The target is a Glycomyces protein annotated as bacteriophage lambda head decoration protein D, possibly a single domain of it. Its site combines a short acidic helix, strands bearing several hydrophobic side chains, and neighbouring loops.

Target sequence: MKLKLDVSDVTFMVSLAPVAKEYDGKHQTDKDGSLKWTTELIALGSSEDEGASVIKVVTTGEKPNLPKGQPVSVVDLEAVPWVSKQGTLGTAYRAAAINLAKAGK

Starting binder, an antibody Fv: VH: QVKLVESGGGVVQPGRSLRLSCEASGFTSRIKGMHWVRQAPGKGLEWVAVIWFNAGIIYYADSVKGRFTISRDNSKNTVFMQMDSLRAEDTAVYYCHRRRVLDGQWVDYWGQGTLVTVSS VL: DIQMTQSPSTLSASVGDRVTITCRASQFIENRLAWYQQKPGKAPKLLIYKASTLASGVPSRFSGSGSETHFTLTISSLQPDDVATYYCQELFSLSLTFGQGTKVEIK

Predicted starting complex, target first:
């Protein structure tokens, strides 16, 4: 089950540049064979009372070119809740794309 | 009820230091985030620094990076800005600023400002 | 860093006039823009956020529009209480850059 997230009030900045998502030393793919990449983002809400969050967001396909410290837009951000065999709760994040801001005209 | 108060401004010579304080009252939780904004006499607003203590994120404007340090008193709702190696161009009124969301609307809070004058 | 350019720098108008102030961003910032009013000797006050949403307690003669890189603040009928300097600010990056300001005066 995946949950689509409304991020219209969220500011994102690259905390760590994209790296290969690996398991047991192997670069993971989706079921179509597309490579998975993990980008660490800082997520900031509407107010300073909410503080800041750090999330790891998975994309598939080509490695994104996202330098540390850059503001980004996150397309179709989804949360995927999971439960381990031991009953531990967690959340995975994935997006269709993570884009640098474009020069304005 | 909700209030921000800056203090610690004064007149100093170039190369000296000052420490500004921003005391928050009427908020229900520890300060997680705060901004510092300055305004030189007769000039516009300039963002200086932001801190989100809960995530260890502190970001400074290039004009003050390496000279100013923002921190928090964990036992109080007070944010500090240590200003070292002060220059004439740092002369300004310094405000602390933050926002809350109340009933789905943004509400902003500013202190009254504290004047820092750097002159020989 | 994102640069924010306001125009005009100074604006003089009569009571009742429609006043428009513009703000241009050096890159796309979506709708992540705020407008502030500052009267002499006072701290700024939030007027508009998310480009077009009025902050609490702000008179309805104020409105905001725009997205991406071009934004406007409009005062539909200028009042004496509206004499102030107005600033835009981008809320898209951690630089949180202000425009240089627009001073509004009554003729």
């Amino acid at each position: 089950m995946k949950l689509k997230l409304d991020v219209s009030d969220v500011t994102f900045m690259v905390s760590l540049a994209p790296v290969a998502k690996e398991y047991d030393g192997k670069h993971q793919t989706d079921k179509d064979g597309s490579l998975k990449w993990t980008t660490e983002l800082i997520a900031l809400g509407s107010s300073e009372d909410e503080g800041a969050s750090v999330i790891k967001v998975v994309t598939t396909g080509e490695k994104p070119n996202l330098p540390k410290g850059q503001p980004v837009s996150v397309v179709d951000l989804e949360a995927v809740p999971w439960v381990s065999k031991q009953g531990t709760l967690g959340t995975a994040y994935r997006a269709a794309a993570i884009n640098l801001a474009k020069a304005g005209k | 009820q909700v209030k921000l108060v800056e203090s610690g401004g004064g007149v100093v010579q170039p190369g000296r230091s000052l420490r500004l304080s921003c005391e928050a009252s009427g908020f229900t939780s520890r300060i997680k985030g705060m901004h510092w904004v300055r305004q030189a006499p007769g000039k516009g607003l300039e963002w200086v620094a932001v801190i989100w203590f809960n995530a260890g994120i502190i970001y400074y404007a290039d004009s003050v990076k390496g000279r100013f340090t923002i921190s928090r008193d964990n036992s109080k709702n007070t944010v500090f800005m240590q200003m070292d190696s002060l220059r004439a161009e740092d002369t300004a009124v310094y405000y602390c600023h933050r926002r809350r969301v109340l009933d789905g609307q943004w509400v902003d809070y500013w202190g009254q400002g504290t004047l820092v004058t750097v002159s020989s | 860093d994102i640069q924010m350019t306001q125009s005009p720098s100074t604006l003089s108008a009569s009571v009742g006039d429609r006043v428009t102030i513009t703000c241009r961003a050096s890159q796309f910032i979506e709708n992540r823009l705020a407008w502030y009013q500052q009267k002499p000797g006072k701290a700024p006050k939030l007027l508009i956020y998310k480009a077009s949403t009025l902050a609490s307690g702000v008179p309805s003669r104020f409105s905001g529009s725009g997205s991406e890189t071009h934004f406007t603040l409009t005062i539909s009928s200028l009042q004496p209480d509206d004499v102030a300097t107005y600033y835009c600010q981008e809320l898209f990056s951690l630089s949180l850059t202000f425009g240089q300001g627009t001073k509004v005066e009554i003729k």

Numbering runs sequentially along each chain shown. Nothing here is measured in a lab: the structures are computed, and each effect is judged from the modelled interface.

At the start, the heavy chain meets target E48 and D49 on the helix and the nearby I42, L44 and A52. The light chain reaches target V7 to M13, P71 and the C-terminal tail. Each candidate is built from and compared with the reference, the best design so far.

What happens when heavy-chain R98S and R100V are made together in CDR-H3?

Prediction: The pair is predicted to impair binding severely. In the reference, both arginines form salt bridges with target D49, and heavy-chain R98 also rests against target E48. With serine and valine, no reliable complex emerges. Losing positive charge beside the acidic helix is the likely cause, though neither mutation can be singled out.

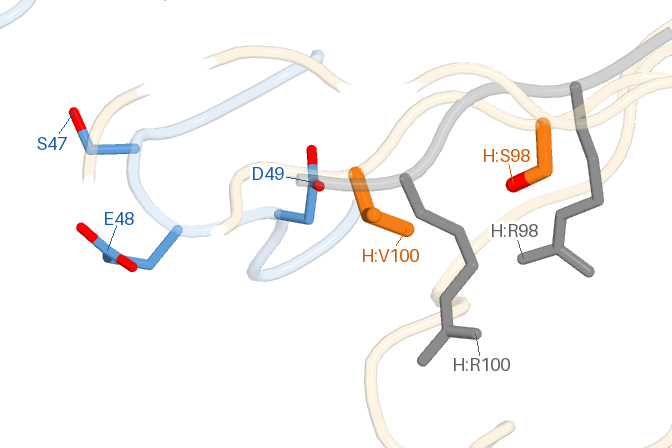
Heavy-chain R98S and R100V are shown with target S47, E48 and D49, with old side chains gray, new ones orange and target residues blue. Only one of the repeated predictions is pictured each time, with dashes for its possible hydrogen bonds; the text follows the consensus of the predictions, so the two can differ.

How does a candidate with heavy-chain A55R and light-chain R32I and S93D fare?

Prediction: These mutations are predicted to impair binding greatly. Originally, heavy-chain A55 touches target A52, light-chain S93 touches target P71, and light-chain R32 hydrogen-bonds to target T11 and the backbone of V7 and V10. An isoleucine side chain cannot make such bonds, which may contribute, but the candidate's placement is too uncertain to reveal new contacts.

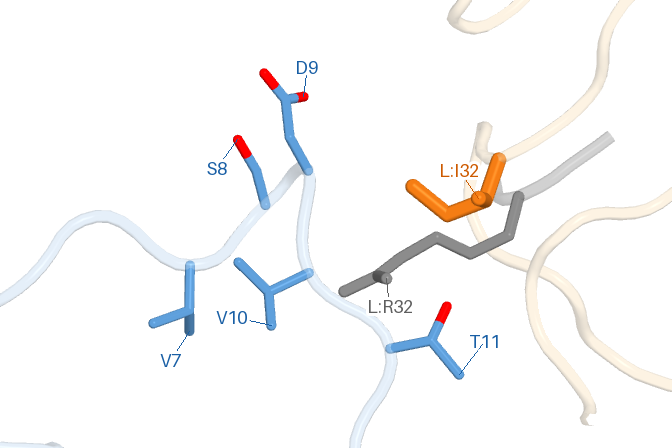
Light-chain R32I is shown beside target V7 to T11.

What does the charge reversal heavy-chain R98E do?

Prediction: It is predicted to impair binding. The arginine's salt bridge with target D49 becomes impossible, and the binder has no dependable position. Glutamate is probably repelled by target E48 and D49.

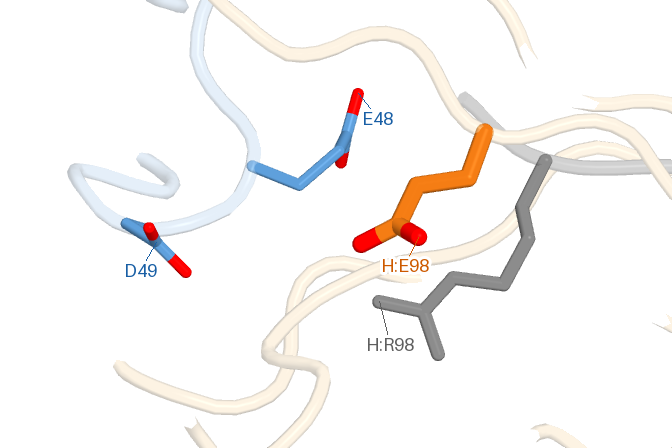
Heavy-chain R98E is shown with target E48 and D49.

What follows from heavy-chain I57V in CDR-H2 with light-chain S93I in CDR-L3?

Prediction: Impaired binding is expected. Heavy-chain I57 lies against target I42 in the reference, and light-chain S93 against target P71. Valine may fall short of its hydrophobic partner, or isoleucine may crowd the proline, but without a trustworthy structure both remain guesses.

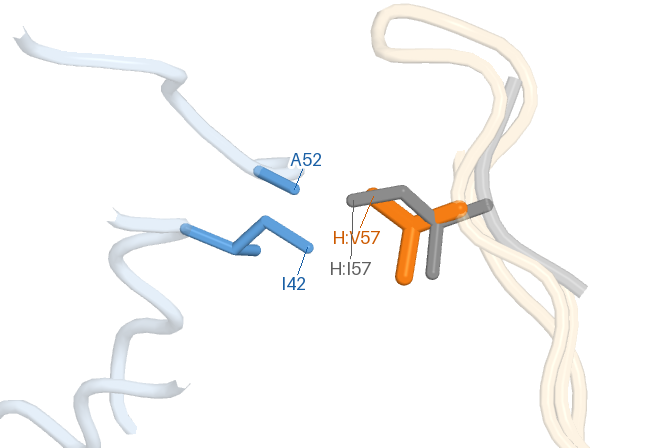
Heavy-chain I57V appears with target I42 and A52.

How does heavy-chain R99L in CDR-H3 affect binding?

Prediction: This one mutation is predicted to impair binding sharply. The arginine holds target E48 through backbone hydrogen bonding and a salt bridge. Leucine keeps the backbone groups, yet no convincing complex forms, suggesting that the charged side chain matters.

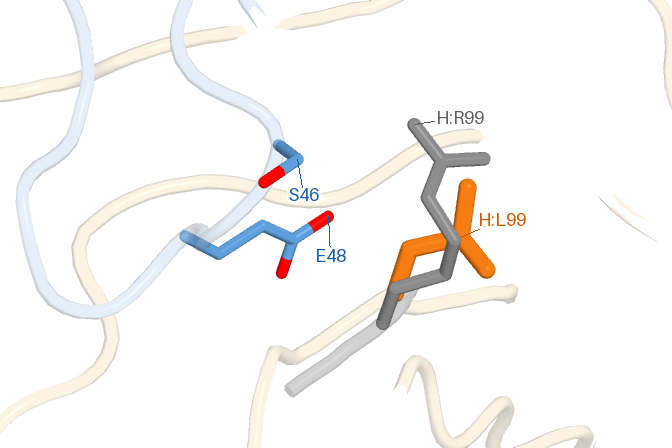
Heavy-chain R99L is shown with target S46 and E48.

What is the effect of light-chain R32N in CDR-L1?

Prediction: The mutation is predicted to impair binding. Arginine reaches target T11 and the backbone of V7 and V10, whereas asparagine's contacts cannot be assigned reliably. Asparagine can donate hydrogen bonds too, so length or positive charge may be what is missing.

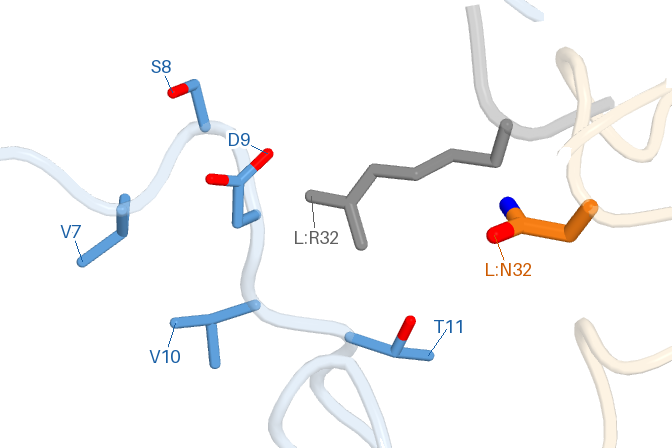
Light-chain R32N appears beside target V7 to T11.

What happens with heavy-chain R30T in CDR-H1 and W52R in CDR-H2?

Prediction: Together they are predicted to improve binding, and both enter the reference. Heavy-chain position 30 has no lasting target contact before or after. At position 52, tryptophan lies against target L44, G51 and A52, while arginine touches target L44 and E48 and hydrogen-bonds to the backbone of G45 and S47.

The surroundings shift too. Heavy-chain N54 moves its hydrogen bond from the backbone of target A52 to that of D49, heavy-chain V101 meets target S47, and heavy-chain I57 leaves target I42. A positive hydrogen-bond donor beside the acidic helix plausibly explains the gain, although W52R is not tested alone.

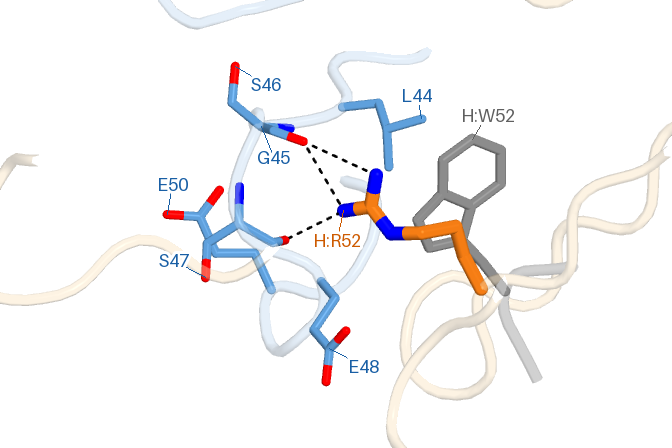
Heavy-chain W52R is shown with target L44 to E48 and E50.

How do heavy-chain A55I and light-chain S93F compare with this reference?

Prediction: They are predicted to impair binding. The isoleucine adds target L44 to alanine's contacts with G51 and A52, and the phenylalanine extends beyond target P71 to T11 and M13. However, heavy-chain R52 loses target L44, and heavy-chain N54 switches from the backbone of target D49 to that of E50. The extra bulk may displace useful neighbours, so more contact need not mean a better fit.

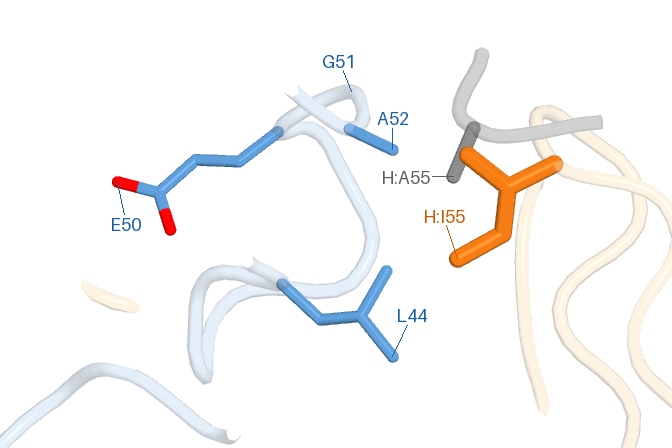
Heavy-chain A55I appears with target L44, E50, G51 and A52.

What does light-chain F92T in CDR-L3 do?

Prediction: A large loss of binding is predicted. Phenylalanine covers target P71, V72, S73 and A101, and with threonine the binder finds no clear placement. A small polar side chain probably cannot span this largely nonpolar patch.

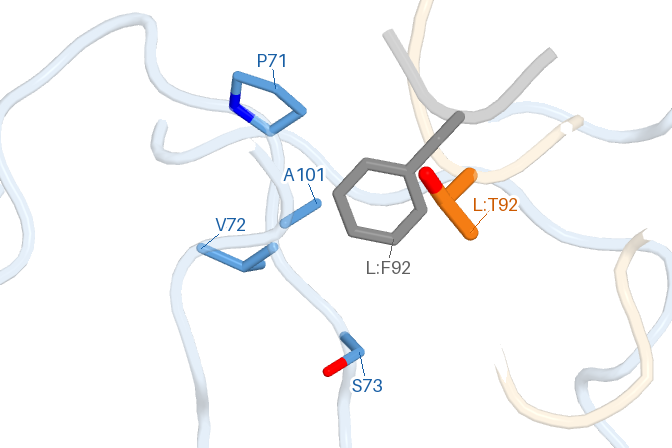
Light-chain F92T is shown with target P71, V72, S73 and A101.

What comes of heavy-chain G33Y in CDR-H1 with A55W in CDR-H2?

Prediction: The combination is predicted to impair binding severely. In the reference, the glycine just grazes target E48, and the alanine sits against target G51 and A52. The new arrangement is uncertain, but large rings at either position may overcrowd the interface.

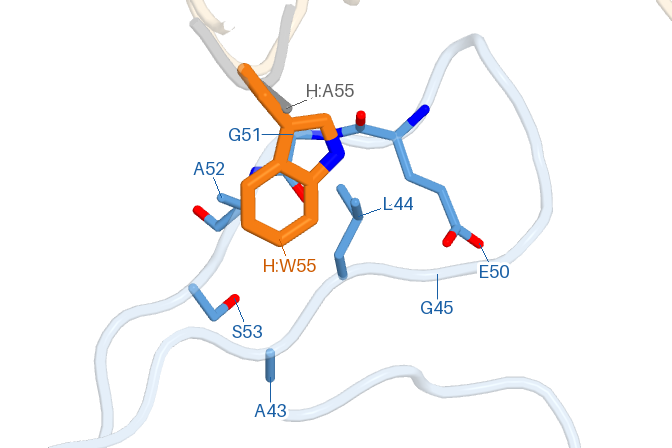
Heavy-chain A55W is shown with target A43 to G45 and E50 to S53.

How does heavy-chain R52M fare alongside light-chain F28L and S93N?

Prediction: Modelled binding is greatly impaired, with no reliable complex. Methionine cannot reproduce the arginine's hydrogen bonds to the backbone of target G45 and S47. That is a plausible cause, but replacing light-chain F28, which brushes target S73, A101 and K102, or light-chain S93, beside target P71, may also matter.

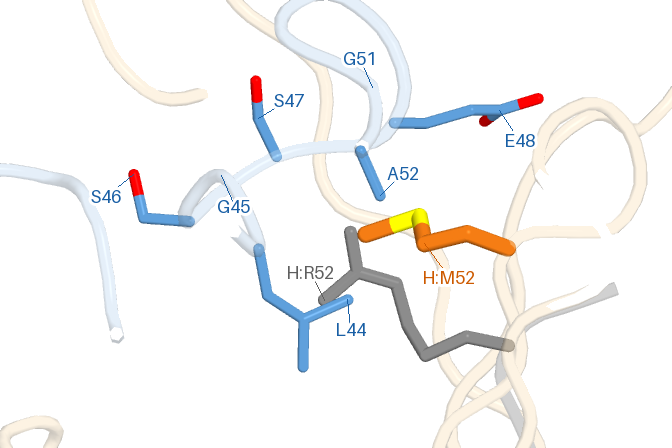
Heavy-chain R52M appears with target L44 to E48, G51 and A52.

What happens when light-chain R32T accompanies S93E?

Prediction: This pair is predicted to impair binding markedly. Threonine is probably too short to copy arginine's bonds to the backbone of target V7 and V10, while glutamate puts a charge where serine touches target P71. The candidate's position is too doubtful to confirm either idea.

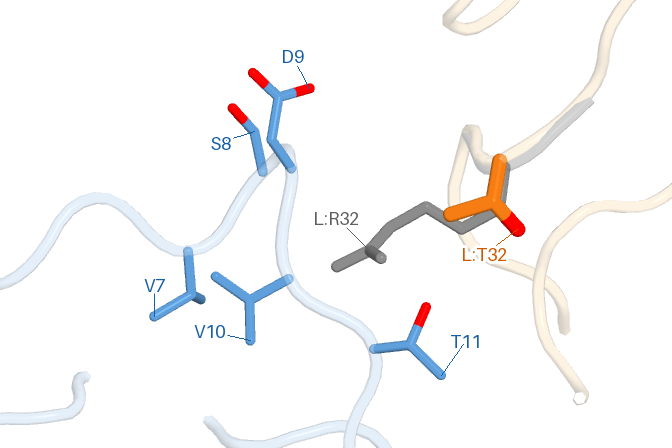
Light-chain R32T is shown beside target V7 to T11.

What is the effect of heavy-chain D103G in CDR-H3?

Prediction: Binding is predicted to stay about the same, and the reference keeps its aspartate. Neither residue makes a persistent target contact, which fits the lack of change.

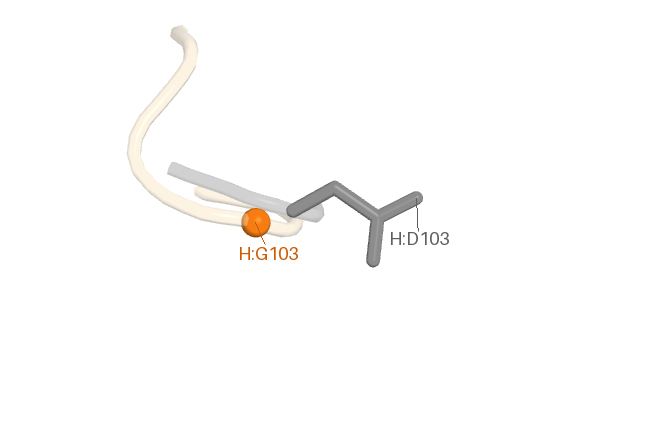
Heavy-chain D103G is shown, with no target residue near enough to draw.

How do light-chain E30L, R32W and L91K fare together?

Prediction: They are predicted to impair binding greatly. In the reference, the glutamate touches target S73, the arginine bonds to the backbone of target V7 and V10, and the leucine skims target T11. No credible complex results. A rigid tryptophan may fit poorly against that backbone, though any of these mutations could contribute.

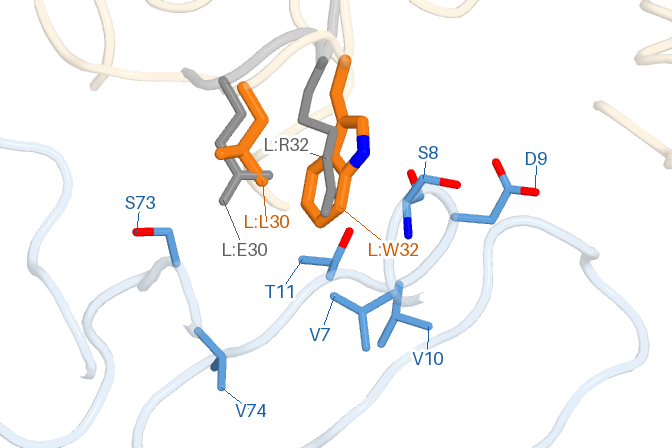
Light-chain R32W and E30L appear with target V7 to T11, S73 and V74.

How about light-chain N31S, R32K and L96A in combination?

Prediction: They are predicted to improve binding greatly, and all are carried forward. Lysine preserves the hydrogen bonds to the backbone of target V7 and V10 and adds contact with target S8. Light-chain positions 31 and 96 have no consistent target contact in either design.

Further away, heavy-chain K32 gains a salt bridge with target D49, heavy-chain R52 bonds to the backbone of target G51, and heavy-chain I57 regains target I42, while heavy-chain N54 loses its bond to target D49. Lysine's length and charge appear to suit this spot, but the other mutations may help indirectly, so the credit belongs to the set.

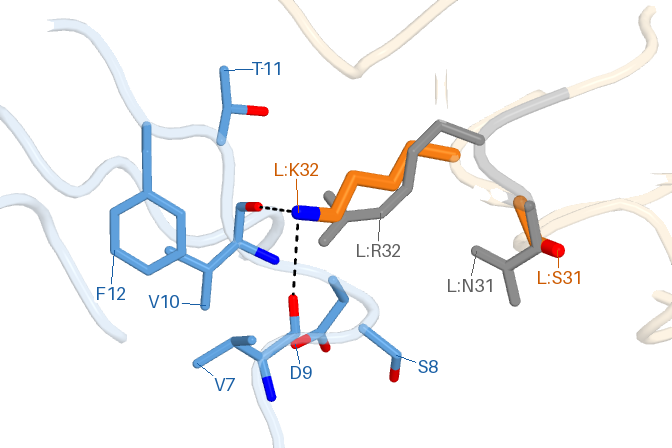
Light-chain R32K and N31S are shown with target V7 to F12.

What does light-chain L94M in CDR-L3 do?

Prediction: The mutation is predicted to improve binding and joins the reference. Methionine keeps leucine's contacts with target T11 and M13 and also reaches target I42 and L44. Its longer, flexible side chain seems to fill this hydrophobic patch better, even though heavy-chain R52 gives up its bond to target G51.

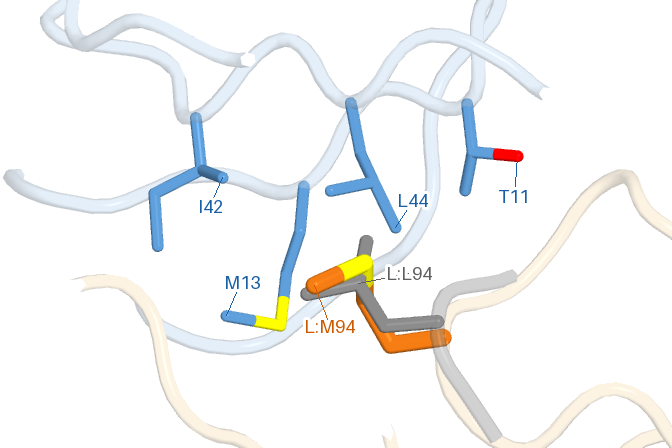
Light-chain L94M is shown with target T11, M13, I42 and L44.

The best design overall carries heavy-chain R30T and W52R with light-chain N31S, R32K, L94M and L96A. It is predicted to bind far better than the starting design, and its interface is modelled with confidence.

Final sequence: VH: QVKLVESGGGVVQPGRSLRLSCEASGFTSTIKGMHWVRQAPGKGLEWVAVIRFNAGIIYYADSVKGRFTISRDNSKNTVFMQMDSLRAEDTAVYYCHRRRVLDGQWVDYWGQGTLVTVSS VL: DIQMTQSPSTLSASVGDRVTITCRASQFIESKLAWYQQKPGKAPKLLIYKASTLASGVPSRFSGSGSETHFTLTISSLQPDDVATYYCQELFSMSATFGQGTKVEIK

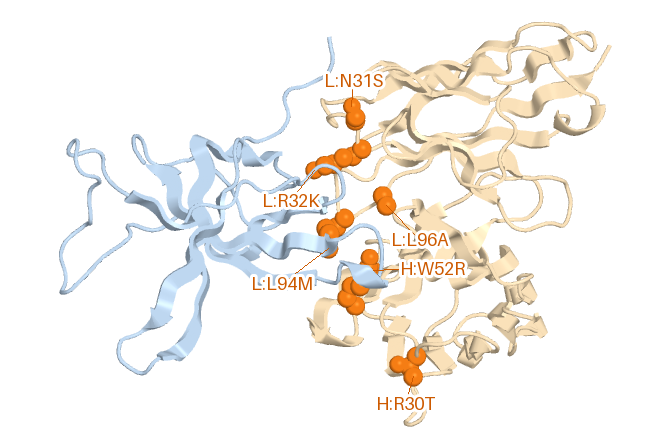
The whole final complex is shown with the target pale blue, the binder pale orange and the mutated side chains as orange spheres.

The predictions favor positive charge around target E48 and D49, supplied by heavy-chain K32 and the arginines at 98 to 100. They also favor arginine at heavy-chain 52, where it bonds to the target backbone. On the light chain, they favor a long, positive hydrogen-bond donor at 32, lysine in the best design, along with phenylalanine at 92 over the target P71 patch and methionine at 94 across target M13, I42 and L44.

The changes to avoid are removing or reversing the positive charges of CDR-H3, putting an uncharged residue at light-chain 32, and making light-chain 92 small and polar. Enlarging heavy-chain G33 or A55 and replacing light-chain S93 also look unfavorable, though those predictions rest only on combined mutations.